The target is the Mog1p/PsbP-like protein from Chloropicon.

Target sequence: MRSTAATSRSLRTASSGAARRSGLVGERSSARRHGSERGGALVPRAHEGEESNNRAMASEESDFTRRQALSLLAMSASATVAGGEAQAKIPAGYSAVKNVQKGYAFLYPFGWQEVSVDGAEVTVKDIIEPLESLSLEILPTNKESITEYGEVKPLANTLVKQVLVPPTQEGTVLSAEERENEGLKYYTIEYTAKAKNFTRHSLTVLGVQKGKLYTITTGANERRWPIMKDKLLFVAKSFTLL

Starting minibinder sequence: MTKEELERLLQEFFAFMRKVYEAQDEFVDRFEKALGRDLSDEERERVDMKFPESVRPFDLMMFFYLLGGIKDEEKR

Predicted starting complex, target first:
């Protein structure tokens, strides 16, 4: 994979045998360093003013969230049954992503903006709240189910401590559950990441299908979790492999 | 590669990434001193999310490839 952080897959180019990335790193495809949005497209803003507006809006969306959960169930079923449930409308307050070729579908909160992150399939972010975002990553795998990576709780503990939360932040697993939808198993991990100035409350869903491992993560600042909780739980449940 | 070698490589990866995150944190602290002020809460939230988000695809790949023995398309 071409990471723009250091150098590209064209170096590690991934494939030049044992040269991996290190032997060829310097020779690297320099181009991937430029043009990346990773270069800090975000501009800090006055914190207090914009928070107030967002919170008021979140309060009004809770009623739509319940209706949207029912619509989402119909949408999720559409991937497996040709028929009426396949025509369910996108619930109010959400945007939909469906990619049949790459095998995934999910909803995310309306108004979050798509951004490009090298190595991520999809990344969307709220324009105001820095901790409110969603990312989807896809990796090849030789496993046929997420359960072949181990039991949900041990896997969640390792993932949260080592990968999903920066090792310089304090990660805490709140729950790790398995769910099944139309014969496919998913792991859902709820956790917090405590940094110096904030705590992020996050949900990560893992699934495997057709040689691909999918990881989708979303979250919000812990101080906003009470107003974002129903919405983000709904988003996490909307994640469906096709 | 043996199971023991894979486990050792995974631990080396975690140790390396911890150093990378510590260096990033240290630089931000030195930047604040040079700036003559602390970053605001919002600025700090953006910084402390931006770097992990940029690295997450790599971290996930390394973890799952090592844990599961996942073969890269280019593996020979």
């Amino acid at each position: 994979m071409r990471s723009t952080a250091a150098t590209s897959r064209s170096l590690r180019t991934a494939s030049s045998g044992a040269a991996r990335r290190s032997g060829l790193v310097g020779e690297r495809s320099s181009a991937r360093r430029h043009g990346s949005e990773r270069g800090g497209a975000l501009v800090p803003r006055a914190h207090e003013g914009e928070e107030s507006n967002n919170r008021a809006m979140a309060s009004e969306e809770s009623d739509f969230t319940r209706r949207q959960a029912l619509s989402l169930l119909a949408m999720s079923a559409s991937a497996t049954v040709a028929g009426g449930e396949a025509q369910a409308k996108i619930p109010a307050g959400y945007s939909a992503v469906k990619n049949v070729q790459k095998g995934y579908a999910f909803l995310y909160p309306f108004g979050w903006q798509e951004v490009s992150v090298d190595g991520a399939e999809v990344t969307v972010k709220d324009i105001i709240e820095p901790l409110e975002s969603l990312s989807l990553e896809i990796l090849p795998t030789n496993k046929e189910s997420i359960t072949e990576y181990g039991e949900v709780k041990p896997l969640a503990n390792t993932l949260v401590k080592q990968v999903l939360v920066p090792p310089t932040q304090e990660g805490t697993v709140l729950s790790a559950e398995e769910r099944e939808n139309e014969g496919l198993k998913y792991y859902t991990i709820e956790y917090t990441a405590k940094a110096k100035n904030f705590t992020r409350h996050s949900l990560t869903v893992l699934g495997v299908q057709k040689g691909k491992l999918y990881t989708i993560t979303t979250g919000a600042n812990e101080r906003r979790w009470p107003i974002m909780k129903d919405k983000l739980l709904f988003v996490a449940k909307s994640f469906t492999l096709l | 590669m043996t199971k023991e070698e894979l486990e050792r490589l995974l631990q080396e990866f975690f140790a390396f990434m911890r150093k990378v995150y510590e260096a990033q944190d240290e630089f931000v602290d030195r930047f604040e001193k040079a700036l003559g002020r602390d970053l605001s809460d919002e600025e700090r939230e953006r910084v402390d999310m931006k770097f992990p988000e940029s690295v997450r695809p790599f971290d996930l790949m390394m973890f799952f490839y090592l844990l599961g023995g996942i073969k890269d398309e280019e593996k020979r």

Every structure and every effect on binding described here comes from a model's predictions, not from measurement.

The first trial puts M17L into the starting design, which is the initial template, and it comes out far behind in the prediction. M17, in the binder's first helix, only grazes the target's P167, and the model cannot place the leucine variant with confidence. So light a contact does not explain so large a drop. The template keeps its methionine.

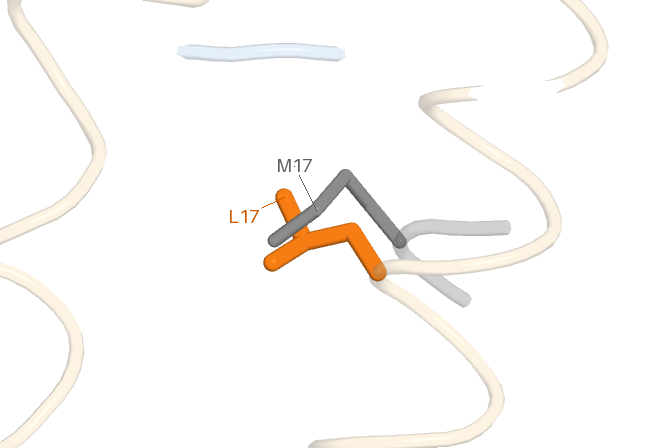
M17L is laid onto the template's pose, with no target residue near enough to draw; in close-ups the old side chain is gray, the new one orange and target residues blue. Dashes in these pictures mark polar contacts in a single prediction; only those that persist from model to model count as bonds in the text.

Next is R46F, which is predicted to bind much worse. R46, in the binder's second helix, rests against the target's P130. Phenylalanine can pack well on proline, but it gives up arginine's charge and flexibility. Whether that is the trouble is unclear, as the variant has no reliable pose to inspect. The replacement is dropped.

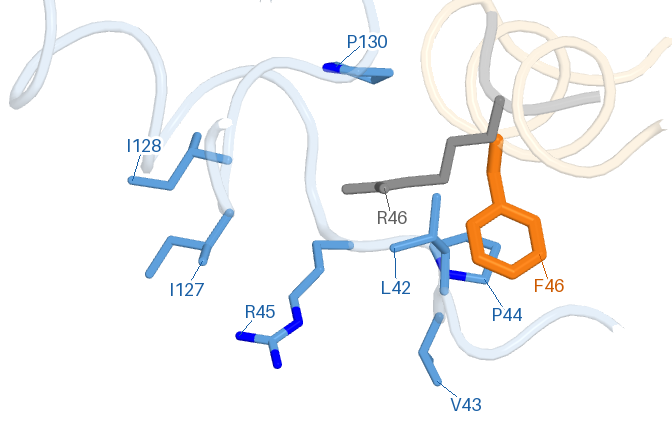
R46F is overlaid on the template's pose near the target's I127, I128 and P130.

With F14H+M61T, predicted binding is sharply reduced. In the template, F14 on the first helix lies against the target's Q162, and M61 on the second against the target's L139. Both replacements are smaller and more polar, so lost hydrophobic packing is a plausible cause. The docking becomes uncertain, however, and the blame cannot be divided between them. Neither is kept.

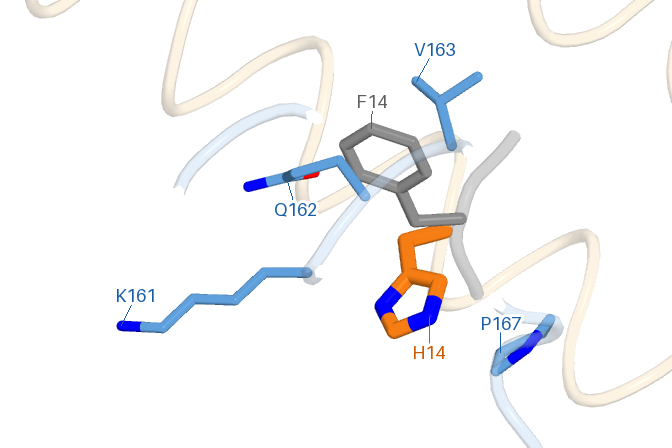
F14H is shown with the target's K161, Q162, V163 and P167.

E45K is far less likely to bind, by the model, and is discarded. The binder's E45 packs on the target's P130 and F198 and hydrogen-bonds to its N221. It also sits near the target's E129, so a positive charge might seem attractive, yet the lysine variant finds no dependable pose. Lysine cannot accept a hydrogen bond, and the target's R223 is nearby, so the reversal may cost more than it relieves.

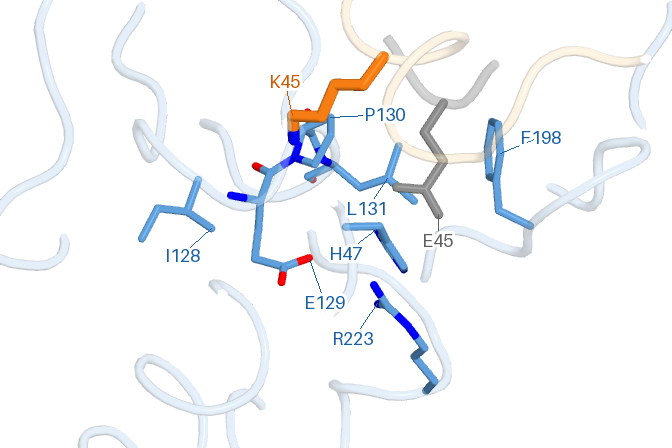
E45K is laid onto the template's pose among the target's E129, P130, L131, F198 and R223.

P57L+E74D also lands far behind in the prediction. P57, in the binder's second helix, sits against the target's G119, A120 and E137, while E74 has no lasting contact. Removing a proline can change a helix's shape as well as its surface, but without a trustworthy pose the loss cannot be traced to that, or to either replacement alone. The starting design remains the template.

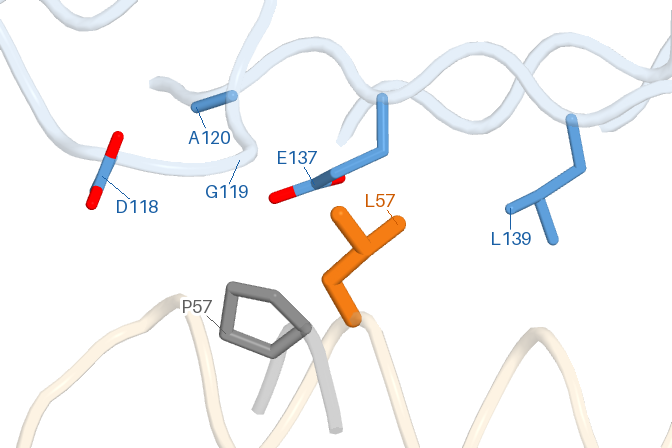
P57L appears beside the target's D118, G119, A120, E137 and L139.

D41E+E42D improves predicted binding by a wide margin. These neighbors near the start of the second helix keep their charges and trade lengths. D41 only brushes the target's N197, whereas the longer E41 also reaches lightly toward F198, N221 and R223. E42 skims the target's I128 and P130, and D42 only P130. The binder shifts too, so that its F14 packs on the target's T158 and its K75 forms a salt bridge with the target's E148. Because the local contacts are faint, the gain may come from better seating overall. Both replacements enter the template.

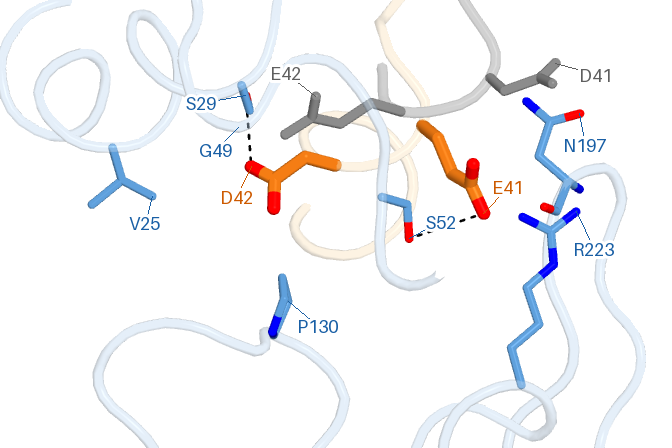
D41E+E42D is shown with nearby target residues including P130, N197 and R223.

On this new template, R46F+F63Y is expected to hurt badly. F46 loses arginine's packing on the target's P130 and scarcely meets L131. Further along the helix, F63 lies on the target's L155, T158, L159 and V163, and tyrosine keeps all but L155. The pose moves: the binder's E45 gains a salt bridge with the target's R200, but F14 leaves the target's T158. A hydroxyl may suit this largely hydrophobic patch poorly, though R46F already fared badly alone and could account for the loss. The pair is left out.

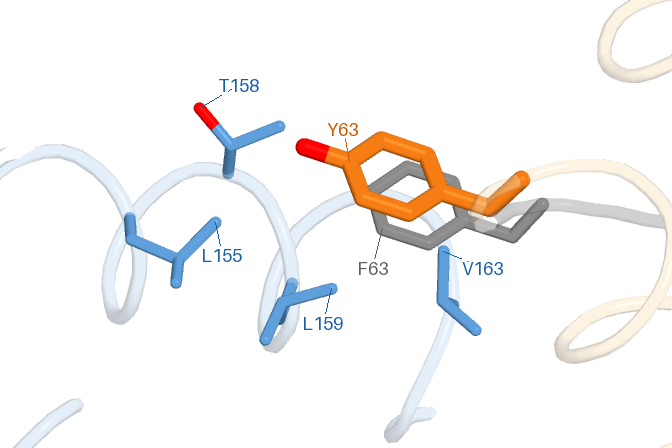
F63Y faces the target's L155, T158, L159 and V163.

D59I comes out plainly ahead in the prediction. D59, midway along the binder's second helix, hardly reaches the target's V163, while isoleucine packs against it. The likely benefit is that a hydrophobic side chain now faces a valine that offers nothing to a carboxylate. The binder also resettles. Its D29 forms a salt bridge with the target's K196, its L39 backbone hydrogen-bonds to the target's N197, and its E41 packs on the target's F198, while E45 and R46 come off the target's P130. I59 joins the template.

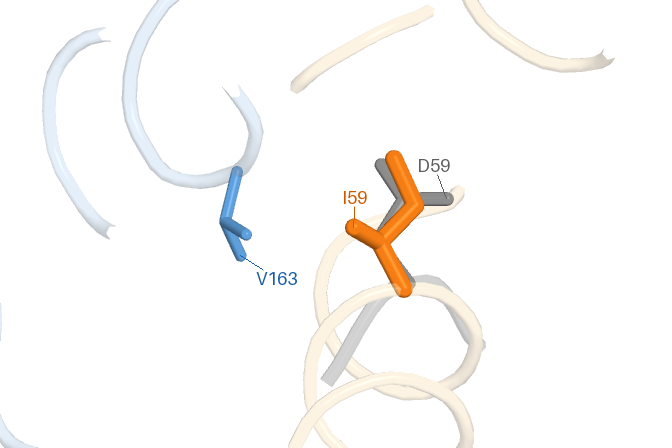
D59I is shown next to the target's V163.

E41D+K71R leaves predicted binding about where it is. By now the binder's E41 packs on the target's F198, hydrogen-bonds to N221 and forms a salt bridge with R223. The shorter aspartate gives these up for packing and a hydrogen bond with the target's N197, and the binder's salt bridges to the target's K196 disappear. Late in the second helix, R71 keeps lysine's packing on the target's Y149 and adds a hydrogen bond to its backbone. Gains and losses may cancel, but the pair cannot show that. The template stays as it is.

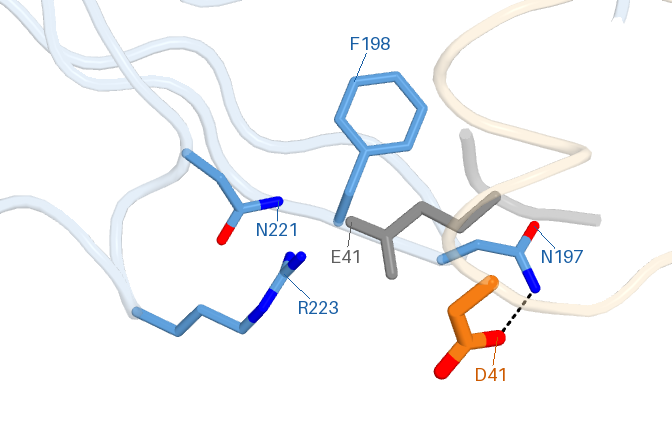
E41D is drawn with the target's N197, F198, N221 and R223.

M17L+V55I makes no real difference to the prediction and is not adopted. L17 lightly touches the target's Q162 as well as the P167 that methionine grazes. Binder position 55 has no steady contact as either valine or isoleucine, although the pose shifts. The heavy penalty for M17L in the first trial therefore depends on context. Perhaps the improved template is more forgiving, though V55I could also play a part.

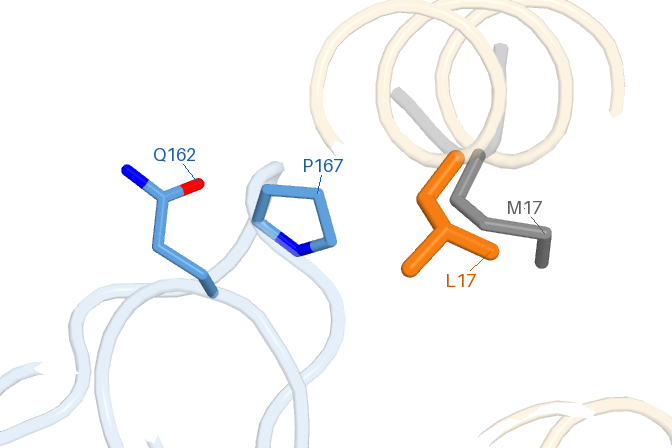
M17L sits near the target's Q162 and P167.

K75F is predicted to bind worse. K75, near the binder's C-terminus, forms a salt bridge with the target's E148, and phenylalanine finds no stable partner in its place. Losing the charge pair with nothing in return is the simplest explanation. The template retains its lysine.

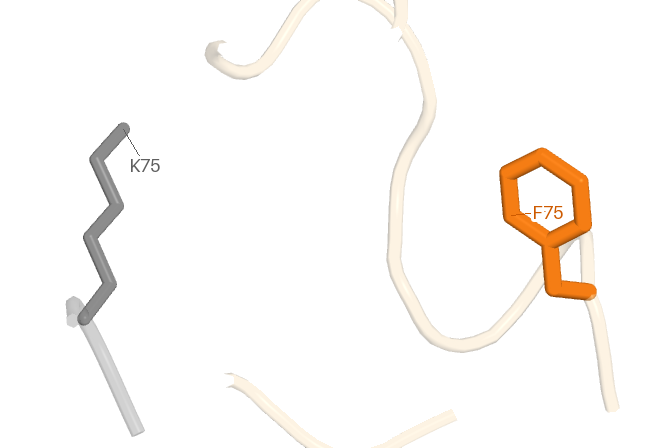
K75F is shown with the old binder laid onto the new pose and no target residue close enough to draw.

With K33E, predicted binding is essentially unchanged. K33, in the binder's first helix, has no regular contact with the target, and glutamate only just reaches the target's R21. Elsewhere, the binder's R56 gains a hydrogen bond to the target's T217, while its L39 loses the one to N197. The position seems too peripheral for its charge to matter much, and the replacement is not carried forward.

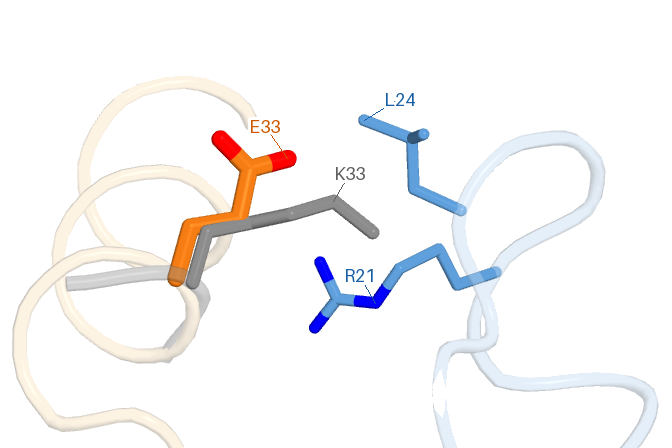
K33E is shown near the target's R21 and L24, with the old binder laid onto the new pose.

D72N comes out level with the template in the prediction. D72, toward the end of the binder's second helix, hydrogen-bonds to the target's N142 and forms a salt bridge with its K143. Asparagine has nearly the same shape and hydrogen-bonds to both, which suggests that a polar group is enough here without the charge. The template keeps D72.

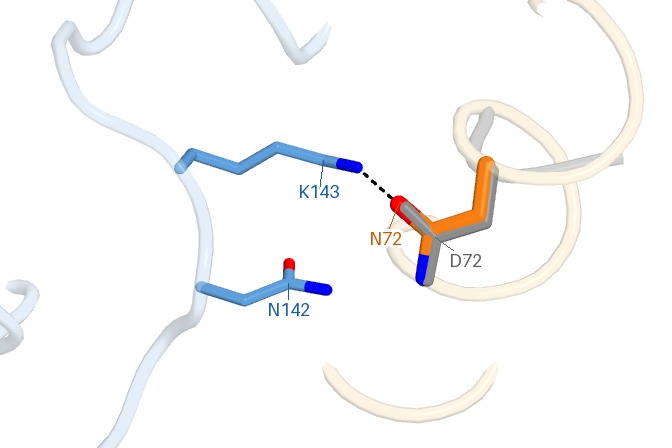
D72N lies beside the target's N142 and K143.

A23G+P57Y is about as likely to bind as the template, by the model. Position 23, in the binder's first helix, makes no steady contact before or after. Y57 keeps proline's packing on the target's G119 and E137 and exchanges A120 for L139. As the pose adjusts, the binder's E53 meets the target's V117, but L60 leaves the target's T215, and F64 leaves its L139 and L206. The ring's new packing may simply offset what its neighbors lose. Proline is evidently not indispensable in this template, but neither replacement is taken up.

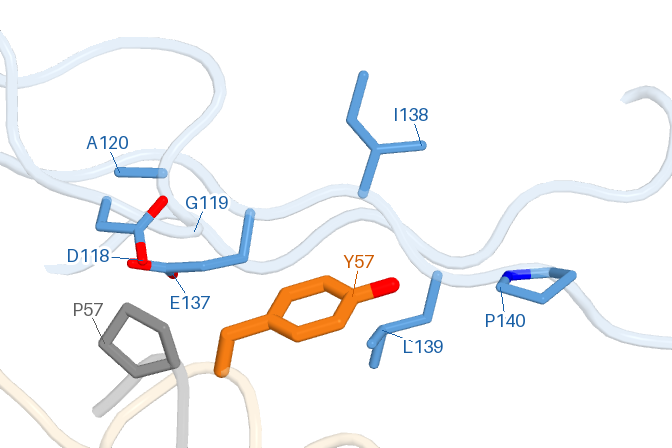
P57Y is shown among the target's G119, A120, E137 and L139.

F27E+D48V is expected neither to help nor to hurt appreciably. Position 27, in the binder's first helix, stays out of steady contact. In the second helix, valine packs on the target's F198 just as D48 does, so that contact does not appear to need a charge. The binder's R56 gains a hydrogen bond to the target's T217, while E32, L39 and R44 lose contacts with the target's K196, N197 and F198, respectively. The template is left unchanged.

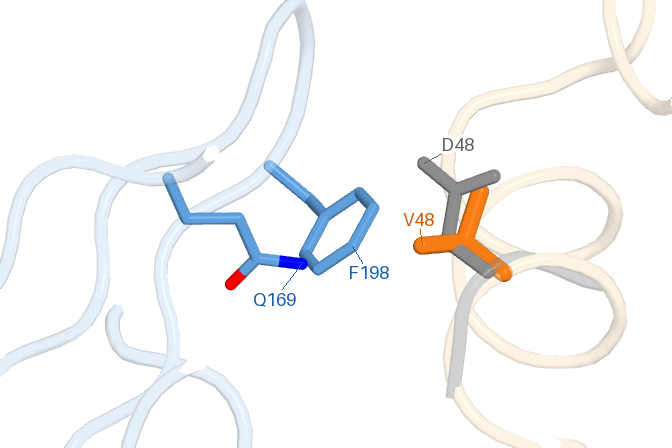
D48V is drawn with the target's Q169 and F198.

The best design overall is the starting sequence with D41E+E42D+D59I. It is predicted to bind far better than the start, and the model is confident of its interface.

Final sequence: MTKEELERLLQEFFAFMRKVYEAQDEFVDRFEKALGRDLSEDERERVDMKFPESVRPFILMMFFYLLGGIKDEEKR

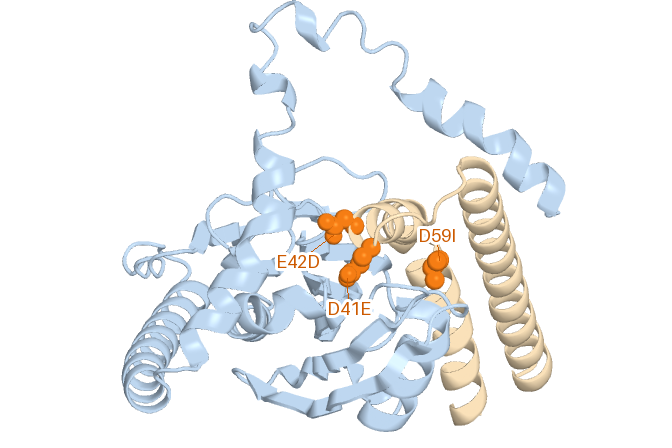
The final complex has the target in pale blue, the binder in pale orange and the side chains that differ from the start as orange spheres.

Against this target, the predictions favor a hydrophobic face on the binder's second helix. I59 covers the target's V163, F63 its L155, L159 and V163, and M61, F64 and L67 the surface around its L139 and Y149. On the first helix, F14 rests on the target's T158 and Q162, and Y21 on its P166 to T168. Position 59 gives the clearest single lesson, with isoleucine preferred over aspartate.

Around that face, the predictions favor complementary charges. The binder's acidic E41, D42 and E45 meet the target's R223 and R200, D29 and E32 meet its K196, and the basic K75 meets its E148. Binder positions 33, 48 and 72 look tolerant of the replacements tried, while results at 17 and 57 vary with context. The model argues against lysine at 45 and phenylalanine at 46 or 75. Less firmly, since these were tried only in pairs, it also disfavors making positions 14, 61 and 63 more polar.